User: The target is an AlpA family phage regulatory protein from Enterobacteriaceae.

Target sequence: MKKFIEPTPEQRRHLLNEYGVPYDRIVREKERRDITSLCRSSAWEMEQNEAYPQRRKIGKAGAGWLLSDLLHWLRNLDR

Starting antibody Fv, numbered sequentially along each chain: VH: EVQLVQSGAEVKKPGESLKISCKGSGYIFTLYWIGWVRQMPGKGLEWMGIINPHDSDTRYSPSFQGQVTISADKSISTAYLQWSSLKASDTAMYYCARKWVLKWFFEFWGQGTLVTVSS VL: DIVMTQSPDSLAVSLGERATINCKSSQSLFDSYYGVNALAWYQQKPGQPPKLLIYWASYRDSGVPDRFSGSGSGTDFTLTISSLQAEDVAVYYCQQYLELPPTFGQGTKVEIK

Computed backbone of the complex, before any changes:
Amino acid sequence: MKKFIEPTPEQRRHLLNEYGVPYDRIVREKERRDITSLCRSSAWEMEQNEAYPQRRKIGKAGAGWLLSDLLHWLRNLDR
Amino acid sequence: EVQLVQSGAEVKKPGESLKISCKGSGYIFTLYWIGWVRQMPGKGLEWMGIINPHDSDTRYSPSFQGQVTISADKSISTAYLQWSSLKASDTAMYYCARKWVLKWFFEFWGQGTLVTVSS
Amino acid sequence: DIVMTQSPDSLAVSLGERATINCKSSQSLFDSYYGVNALAWYQQKPGQPPKLLIYWASYRDSGVPDRFSGSGSGTDFTLTISSLQAEDVAVYYCQQYLELPPTFGQGTKVEIK
Repeated sequence: MKKFIEPTPEQRRHLLNEYGVPYDRIVREKERRDITSLCRSSAWEMEQNEAYPQRRKIGKAGAGWLLSDLLHWLRNLDR
Repeated sequence: EVQLVQSGAEVKKPGESLKISCKGSGYIFTLYWIGWVRQMPGKGLEWMGIINPHDSDTRYSPSFQGQVTISADKSISTAYLQWSSLKASDTAMYYCARKWVLKWFFEFWGQGTLVTVSS
Repeated sequence: DIVMTQSPDSLAVSLGERATINCKSSQSLFDSYYGVNALAWYQQKPGQPPKLLIYWASYRDSGVPDRFSGSGSGTDFTLTISSLQAEDVAVYYCQQYLELPPTFGQGTKVEIK
């Protein structure tokens, strides 16, 4: 299982620009499934094995994933 | 490179069943939703539905709900469109396509499968 | 469902001239989460599958020639071919993806005059 390595700030900016998205965002579970297609249990298992982006807790908004982390993860699997 | 290769043209009679296929290659099949689009002769494009091949979560356009079955076999990287009983009005070109990562539009398209239903 | 209406249904344009295709949606396509409009344009040449040209109303897909540009916002969108080439003879479709089910315009046929 390939380990997930967080992108650098420059890599994040490049990925967001490539997809036409001006700013990074927290992605909730519903949208995460639409983006990466993994079901919740598979994503959770991979996260426990450091093979998926770690969830981030942002204030009272709850937990989610950085969009740039998800895009980076996809890019590295398609390499 | 990403490729979606569809099964060949079909000539059928009303009342017969049919299952056409779309095989994805050049990418990790289970990471992307696959959808189906109908184009009746001389007409425009109609979004039929889409499937998440990882867990078979399937979403249909209301116009096609109950009219067709979309399925996938992730072990062979293949999505399917199926009719239990064809009608003459099902005569059309059918495309499979892969969803763009963020939103519900199609980045890559199969070559199409012509289905002709006539007596 | 969001209704997409294209105009004209067909147009004939001389080689090297500008072709303009309009697309209207029954409601705003602005996606407040991404800050962009959820509209794509496709080209379908005779006997071929559709090909993605434009997404987010104005972003060209990889490999799409610069003569293709998209513009507009809210409910009104335009695809422009700045200098029509012979290979641009096709039917063009707009598609909204703000909500499910995604819906297409009826298509605009572009021909050489």

Advisor: All structures and binding effects here are computed, not measured.

User: Heavy-chain D55 forms a salt bridge with target R33 and rests against C39. Is the predicted effect of D55N on affinity positive, negative, or null?

Advisor: Strongly negative, with no reliable pose for the mutant. Asparagine keeps the size but drops the charge, so the salt bridge probably matters.

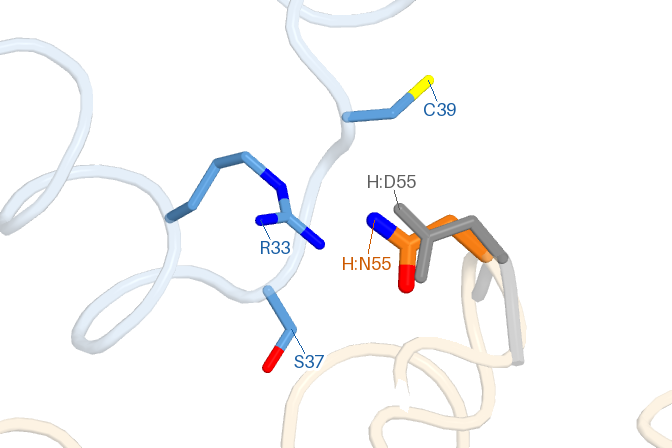
Heavy-chain D55N overlaid on the earlier pose near target R33, S37 and C39, with the old side chain gray, the new one orange and target residues blue. Here and below, any dashes link polar atoms that lie close in one sampled model; the discussion ignores those that don't recur across predictions.

User: Heavy-chain L102 touches target I35, while light-chain Y34 touches target V21 and hydrogen-bonds to E31. Estimate whether L102W together with Y34Q improves, impairs, or maintains binding.

Advisor: It likely impairs binding severely, and the complex cannot be modelled with confidence. Added bulk or the lost tyrosine ring could be responsible, but this pair cannot separate them.

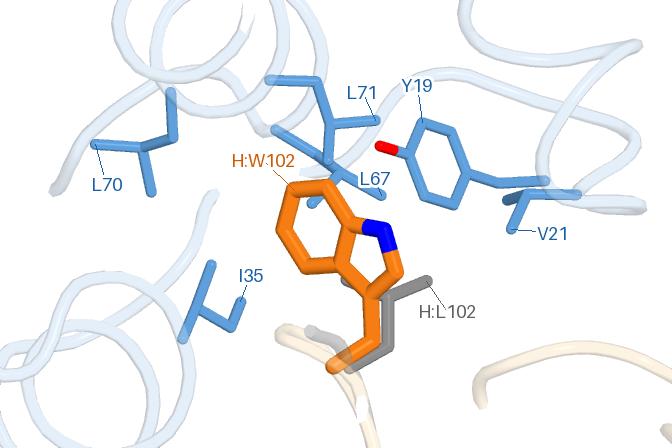
Heavy-chain L102W overlaid on the earlier pose near target Y19, I35 and L71.

User: For light-chain Y34R alone, replacing that tyrosine beside target V21 and E31, which way does predicted binding move?

Advisor: Sharply downward, with no dependable pose. Arginine could in principle pair with target E31, but the site seems to want a ring that packs as well as hydrogen-bonds.

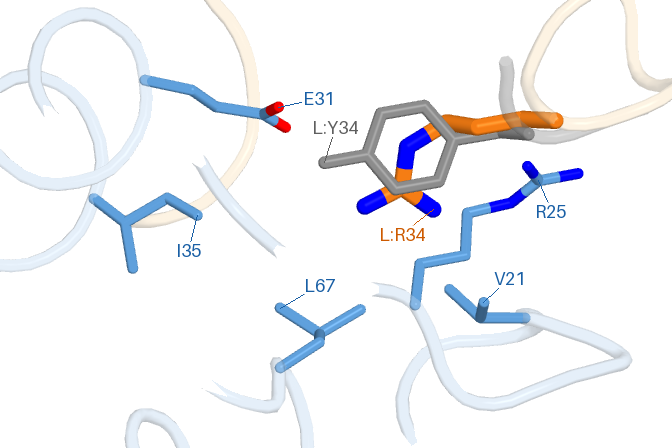
Light-chain Y34R overlaid on the earlier pose near target V21, R25 and E31.

User: Heavy-chain L102Y changes only the leucine against target I35. Is the computed effect positive, negative, or null?

Advisor: Very negative, and the binding mode is uncertain. An aromatic ring may fit poorly into this nonpolar patch.

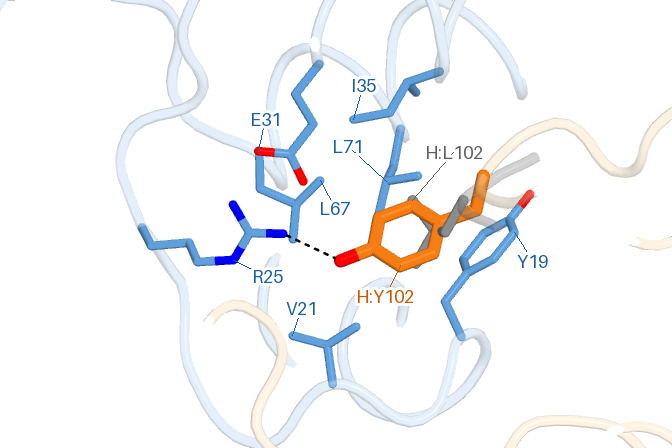
Heavy-chain L102Y near target Y19, I35 and L71.

User: Heavy-chain N52 touches target S37 and hydrogen-bonds to its backbone. How should binding respond to N52D plus light-chain Y34L, at the tyrosine contacting target V21 and E31?

Advisor: It likely suffers badly, and no trustworthy pose emerges. Aspartate lacks asparagine's hydrogen-bond donor, and leucine cannot hydrogen-bond to target E31. Either loss might explain it.

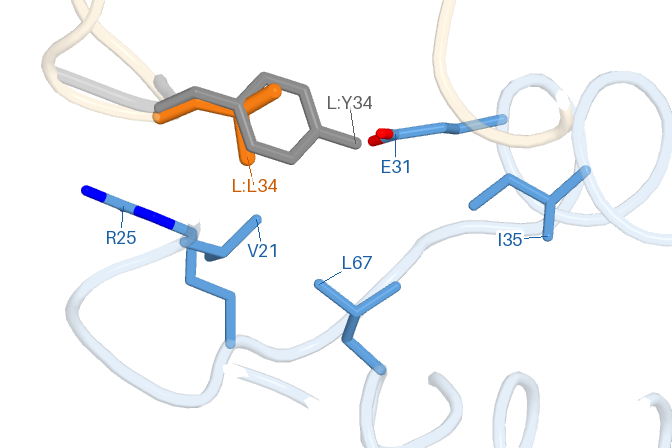
Light-chain Y34L overlaid on the earlier pose near target V21, R25 and E31.

User: Heavy-chain H54 lies against target L38 and C39 and hydrogen-bonds to S42. In which direction does H54L shift predicted binding?

Advisor: Downward. Leucine still reaches target L38 and C39, but the bond to S42 disappears, as does heavy-chain D55's contact with target C39. Nonpolar packing apparently does only part of histidine's job.

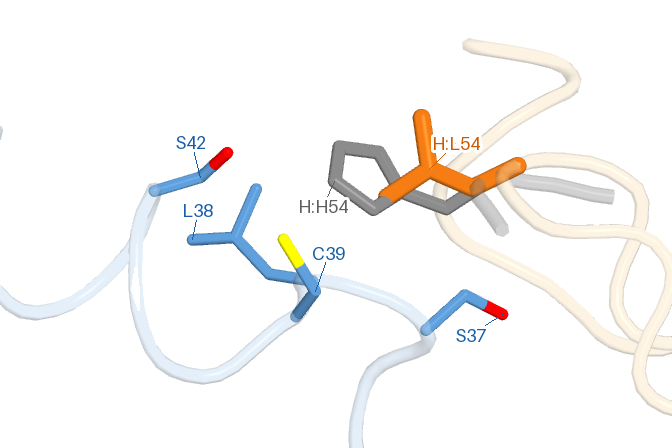
Heavy-chain H54L near target L38, C39 and S42.

User: Heavy-chain L102S puts a small polar residue where leucine meets target I35. Is the modelled effect positive, negative, or null?

Advisor: Strongly negative, without a credible pose. Since both serine and tyrosine fare badly, the position probably needs a medium-sized aliphatic side chain.

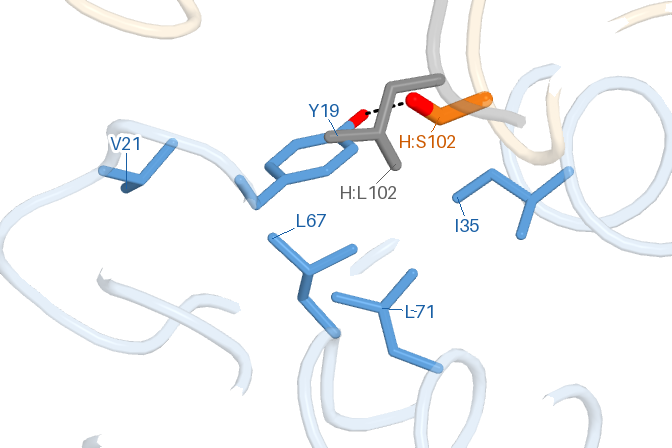
Heavy-chain L102S near target Y19, I35 and L71.

User: Heavy-chain W33 rests on target D34 and hydrogen-bonds to the backbone of R33 and D34. Light-chain Y33 touches target R25 and E31, hydrogen-bonding to E31 and the I26 backbone. Estimate the effect of heavy-chain W33N with light-chain Y33W.

Advisor: Binding is likely much impaired, and the antibody has no convincing placement. Both substitutions alter packing and hydrogen-bonding groups, so neither can be singled out.

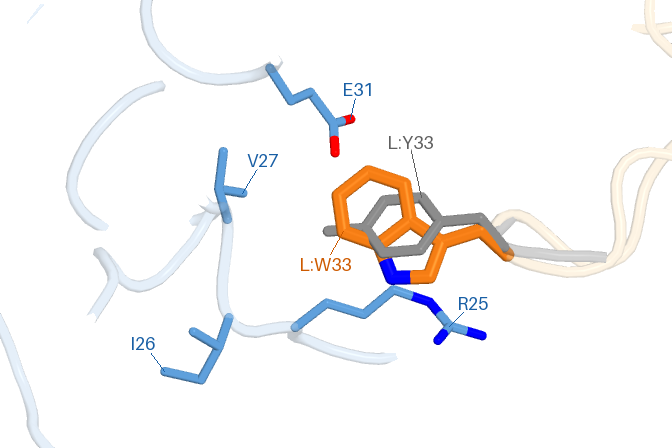
Light-chain Y33W overlaid on the earlier pose near target R25, I26 and E31.

User: Heavy-chain D55F replaces the aspartate beside target R33 and C39 with a ring. Which way does computed binding go?

Advisor: Steeply downward, with the pose unresolved. Phenylalanine and asparagine differ in shape but both lack the charge, supporting a need for an acid facing target R33.

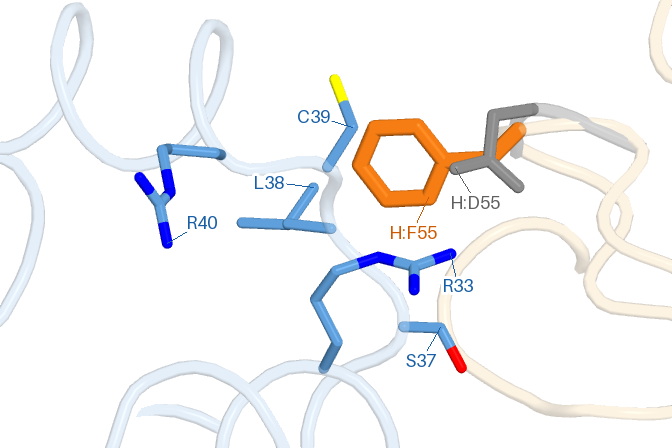
Heavy-chain D55F overlaid on the earlier pose near target R33, C39 and R40.

User: Light-chain Y59 leans on target G20. Is the predicted effect of Y59P positive, negative, or null?

Advisor: Positive, making this the best design so far. Proline has no persistent target contact, but light-chain W56 now reaches target V21, while heavy-chain D55 loses touch with target C39. Proline may help shape CDR-L2, though the contacts do not clearly explain the gain.

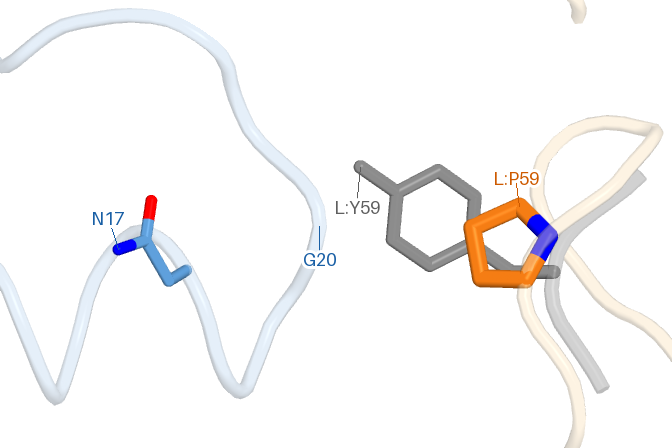
Light-chain Y59P near target N17 and G20.

User: With Y59P carried forward, consider heavy-chain V101, which contacts target Y19 and L74. Does V101W likely improve, impair, or maintain binding?

Advisor: It likely impairs it greatly, leaving no reliable pose. There is probably too little room for tryptophan between these target helices.

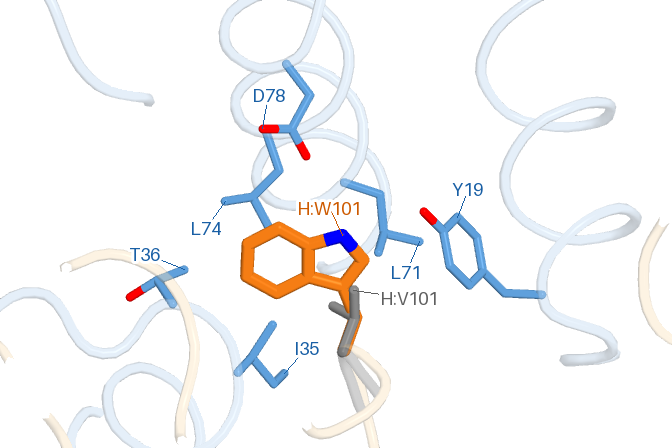
Heavy-chain V101W near target Y19, L71 and L74.

User: Heavy-chain D57 forms a salt bridge with target R33. Which way does predicted binding move with D57E plus heavy-chain V101A, which shortens the valine against target Y19 and L74?

Advisor: Upward, so both substitutions join the best design so far. Heavy-chain E57 keeps the salt bridge and also lies against target R33, while heavy-chain A101 only grazes its surroundings. Heavy-chain L102 gains contact with target Y19, and light-chain Y34 with target R25.

In exchange, heavy-chain R59 nears the like-charged target K30, and hydrogen bonds disappear from heavy-chain W33 to the target R33 backbone and from light-chain Y33 to target R25. A longer acid and a less crowded CDR-H3 could each help, but neither is tested alone.

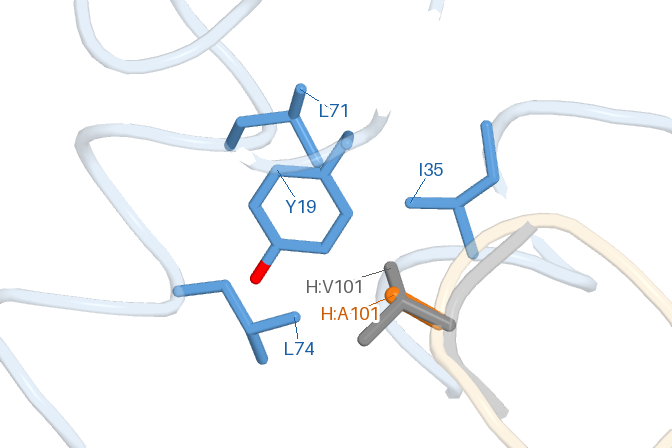
Heavy-chain V101A near target Y19, I35, L71 and L74.

User: In this design, light-chain Y33 touches target R25 and E31 and makes a backbone hydrogen bond to R25. Is the computed effect of Y33D positive, negative, or null?

Advisor: Positive, and Y33D is carried into the best design so far. Aspartate stays against target R25, adds a salt bridge to it, and makes backbone hydrogen bonds to Y23 and R25. Light-chain Y34 gains a hydrogen bond to target R25, though light-chain W56 loses target V21. Heavy-chain W33 and L102 settle against target D34 and L71, respectively. Pairing an acid with the arginine is the likeliest reason for the gain.

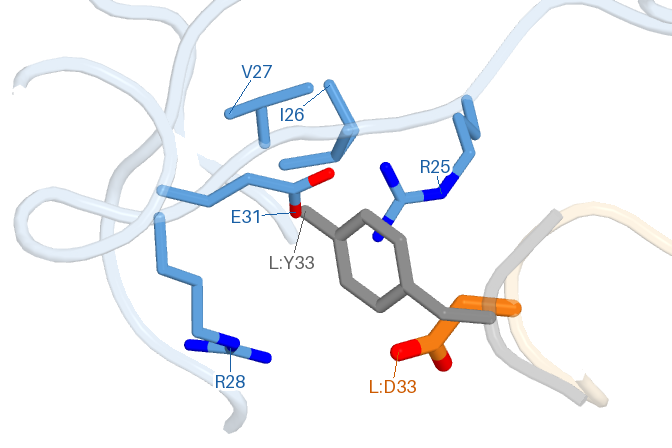
Light-chain Y33D near target R25, I26 and E31.

User: Light-chain V36 sits against target P22. Estimate whether V36M improves, impairs, or maintains binding.

Advisor: It likely maintains binding, so valine stays. Methionine also reaches target G20 and V21, and heavy-chain I28 gains a backbone hydrogen bond to target D78. However, light-chain D33 and G35 lose their backbone bonds to target Y23, and that aspartate approaches the like-charged target E31. Gains and losses may cancel.

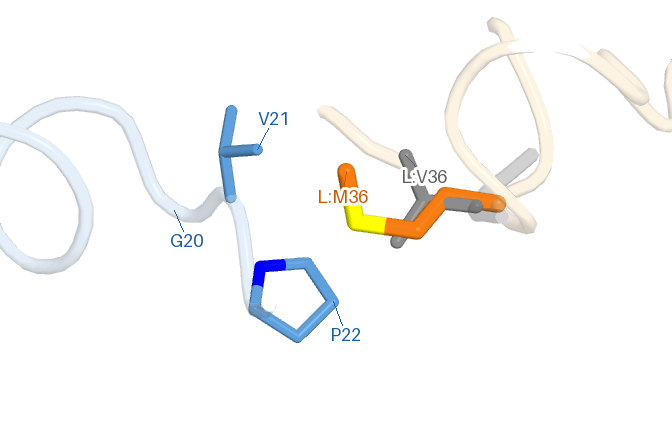
Light-chain V36M near target G20, V21 and P22.

User: Heavy-chain R59 forms a salt bridge with target D34 but sits near the positive R33. For R59K, what is the direction of any predicted change?

Advisor: There is essentially none, and arginine is retained. Lysine gives up the salt bridge and escapes target R33, but lies near target K30. Arginine's attraction and repulsion may roughly balance here.

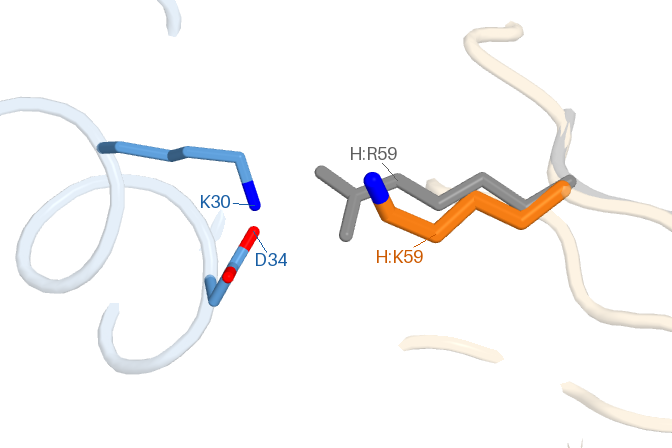
Heavy-chain R59K near target K30 and D34.

User: Heavy-chain H54 now touches target L38 and C39 and hydrogen-bonds to S42 and the C39 backbone. Is the modelled effect of H54V positive, negative, or null?

Advisor: Strongly negative. Valine merely brushes target S37, and easing the repulsion between heavy-chain R59 and target R33 does not compensate. Leucine keeps the packing while valine loses that too, suggesting that both reach and hydrogen bonding count.

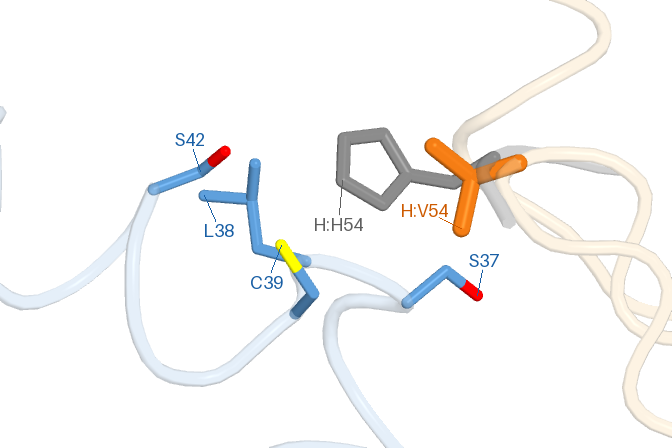
Heavy-chain H54V near target S37, L38, C39 and S42.

User: Heavy-chain W33 and W104 both rest on target D34, and the former hydrogen-bonds to its backbone. Estimate how W33R with W104R affects binding.

Advisor: It likely impairs binding severely, with no dependable pose. Despite the nearby acid, arginines may replace the flat rings poorly or be repelled by target R33. Their separate effects are unknown.

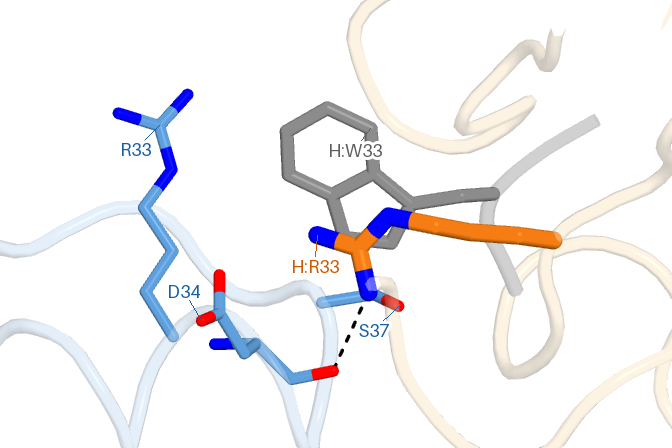
Heavy-chain W33R near target R33, D34 and S37.

User: Which design is best overall, and what does this target want from a binder?

Advisor: The best combines heavy-chain D57E and V101A with light-chain Y33D and Y59P. It is predicted to bind far better than the start, with a confidently modelled interface.

Final sequence: VH: EVQLVQSGAEVKKPGESLKISCKGSGYIFTLYWIGWVRQMPGKGLEWMGIINPHDSETRYSPSFQGQVTISADKSISTAYLQWSSLKASDTAMYYCARKWALKWFFEFWGQGTLVTVSS VL: DIVMTQSPDSLAVSLGERATINCKSSQSLFDSDYGVNALAWYQQKPGQPPKLLIYWASPRDSGVPDRFSGSGSGTDFTLTISSLQAEDVAVYYCQQYLELPPTFGQGTKVEIK

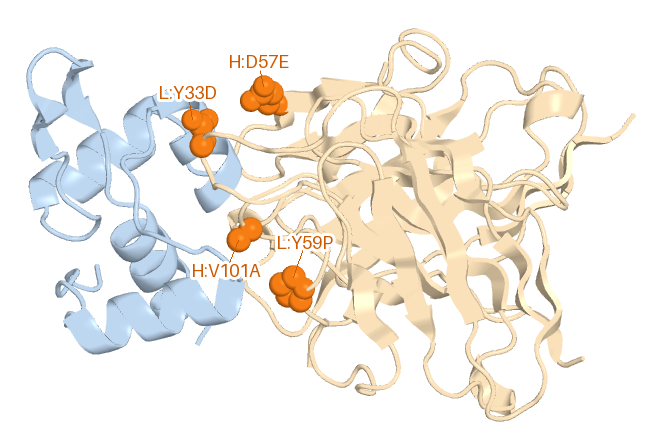
The final complex, with the target pale blue, the binder pale orange and side chains that differ from the start as orange spheres.

The predictions favor acids facing the target's arginines: heavy-chain D55 and E57 at R33, and light-chain D33 at R25. They favor leucine at heavy-chain 102, against target Y19, I35 and L71, with a small neighbor at heavy-chain 101. Rings that both pack and hydrogen-bond suit heavy-chain 54, beside target C39 and S42, and light-chain 34, beside target R25 and E31.

Heavy-chain W33 and W104 at target D34, and heavy-chain N52 at target S37, look worth keeping, although they change only in paired substitutions. Light-chain 59 does well as proline without a steady contact, while light-chain 36 and heavy-chain 59 tolerate conservative changes.

On the heavy chain, the predictions argue against removing the charge at 55, adding bulk at 101, placing aromatic or small polar residues at 102, or making 54 aliphatic. On the light chain, they argue against trading Y34 for arginine just because the target has an acid nearby.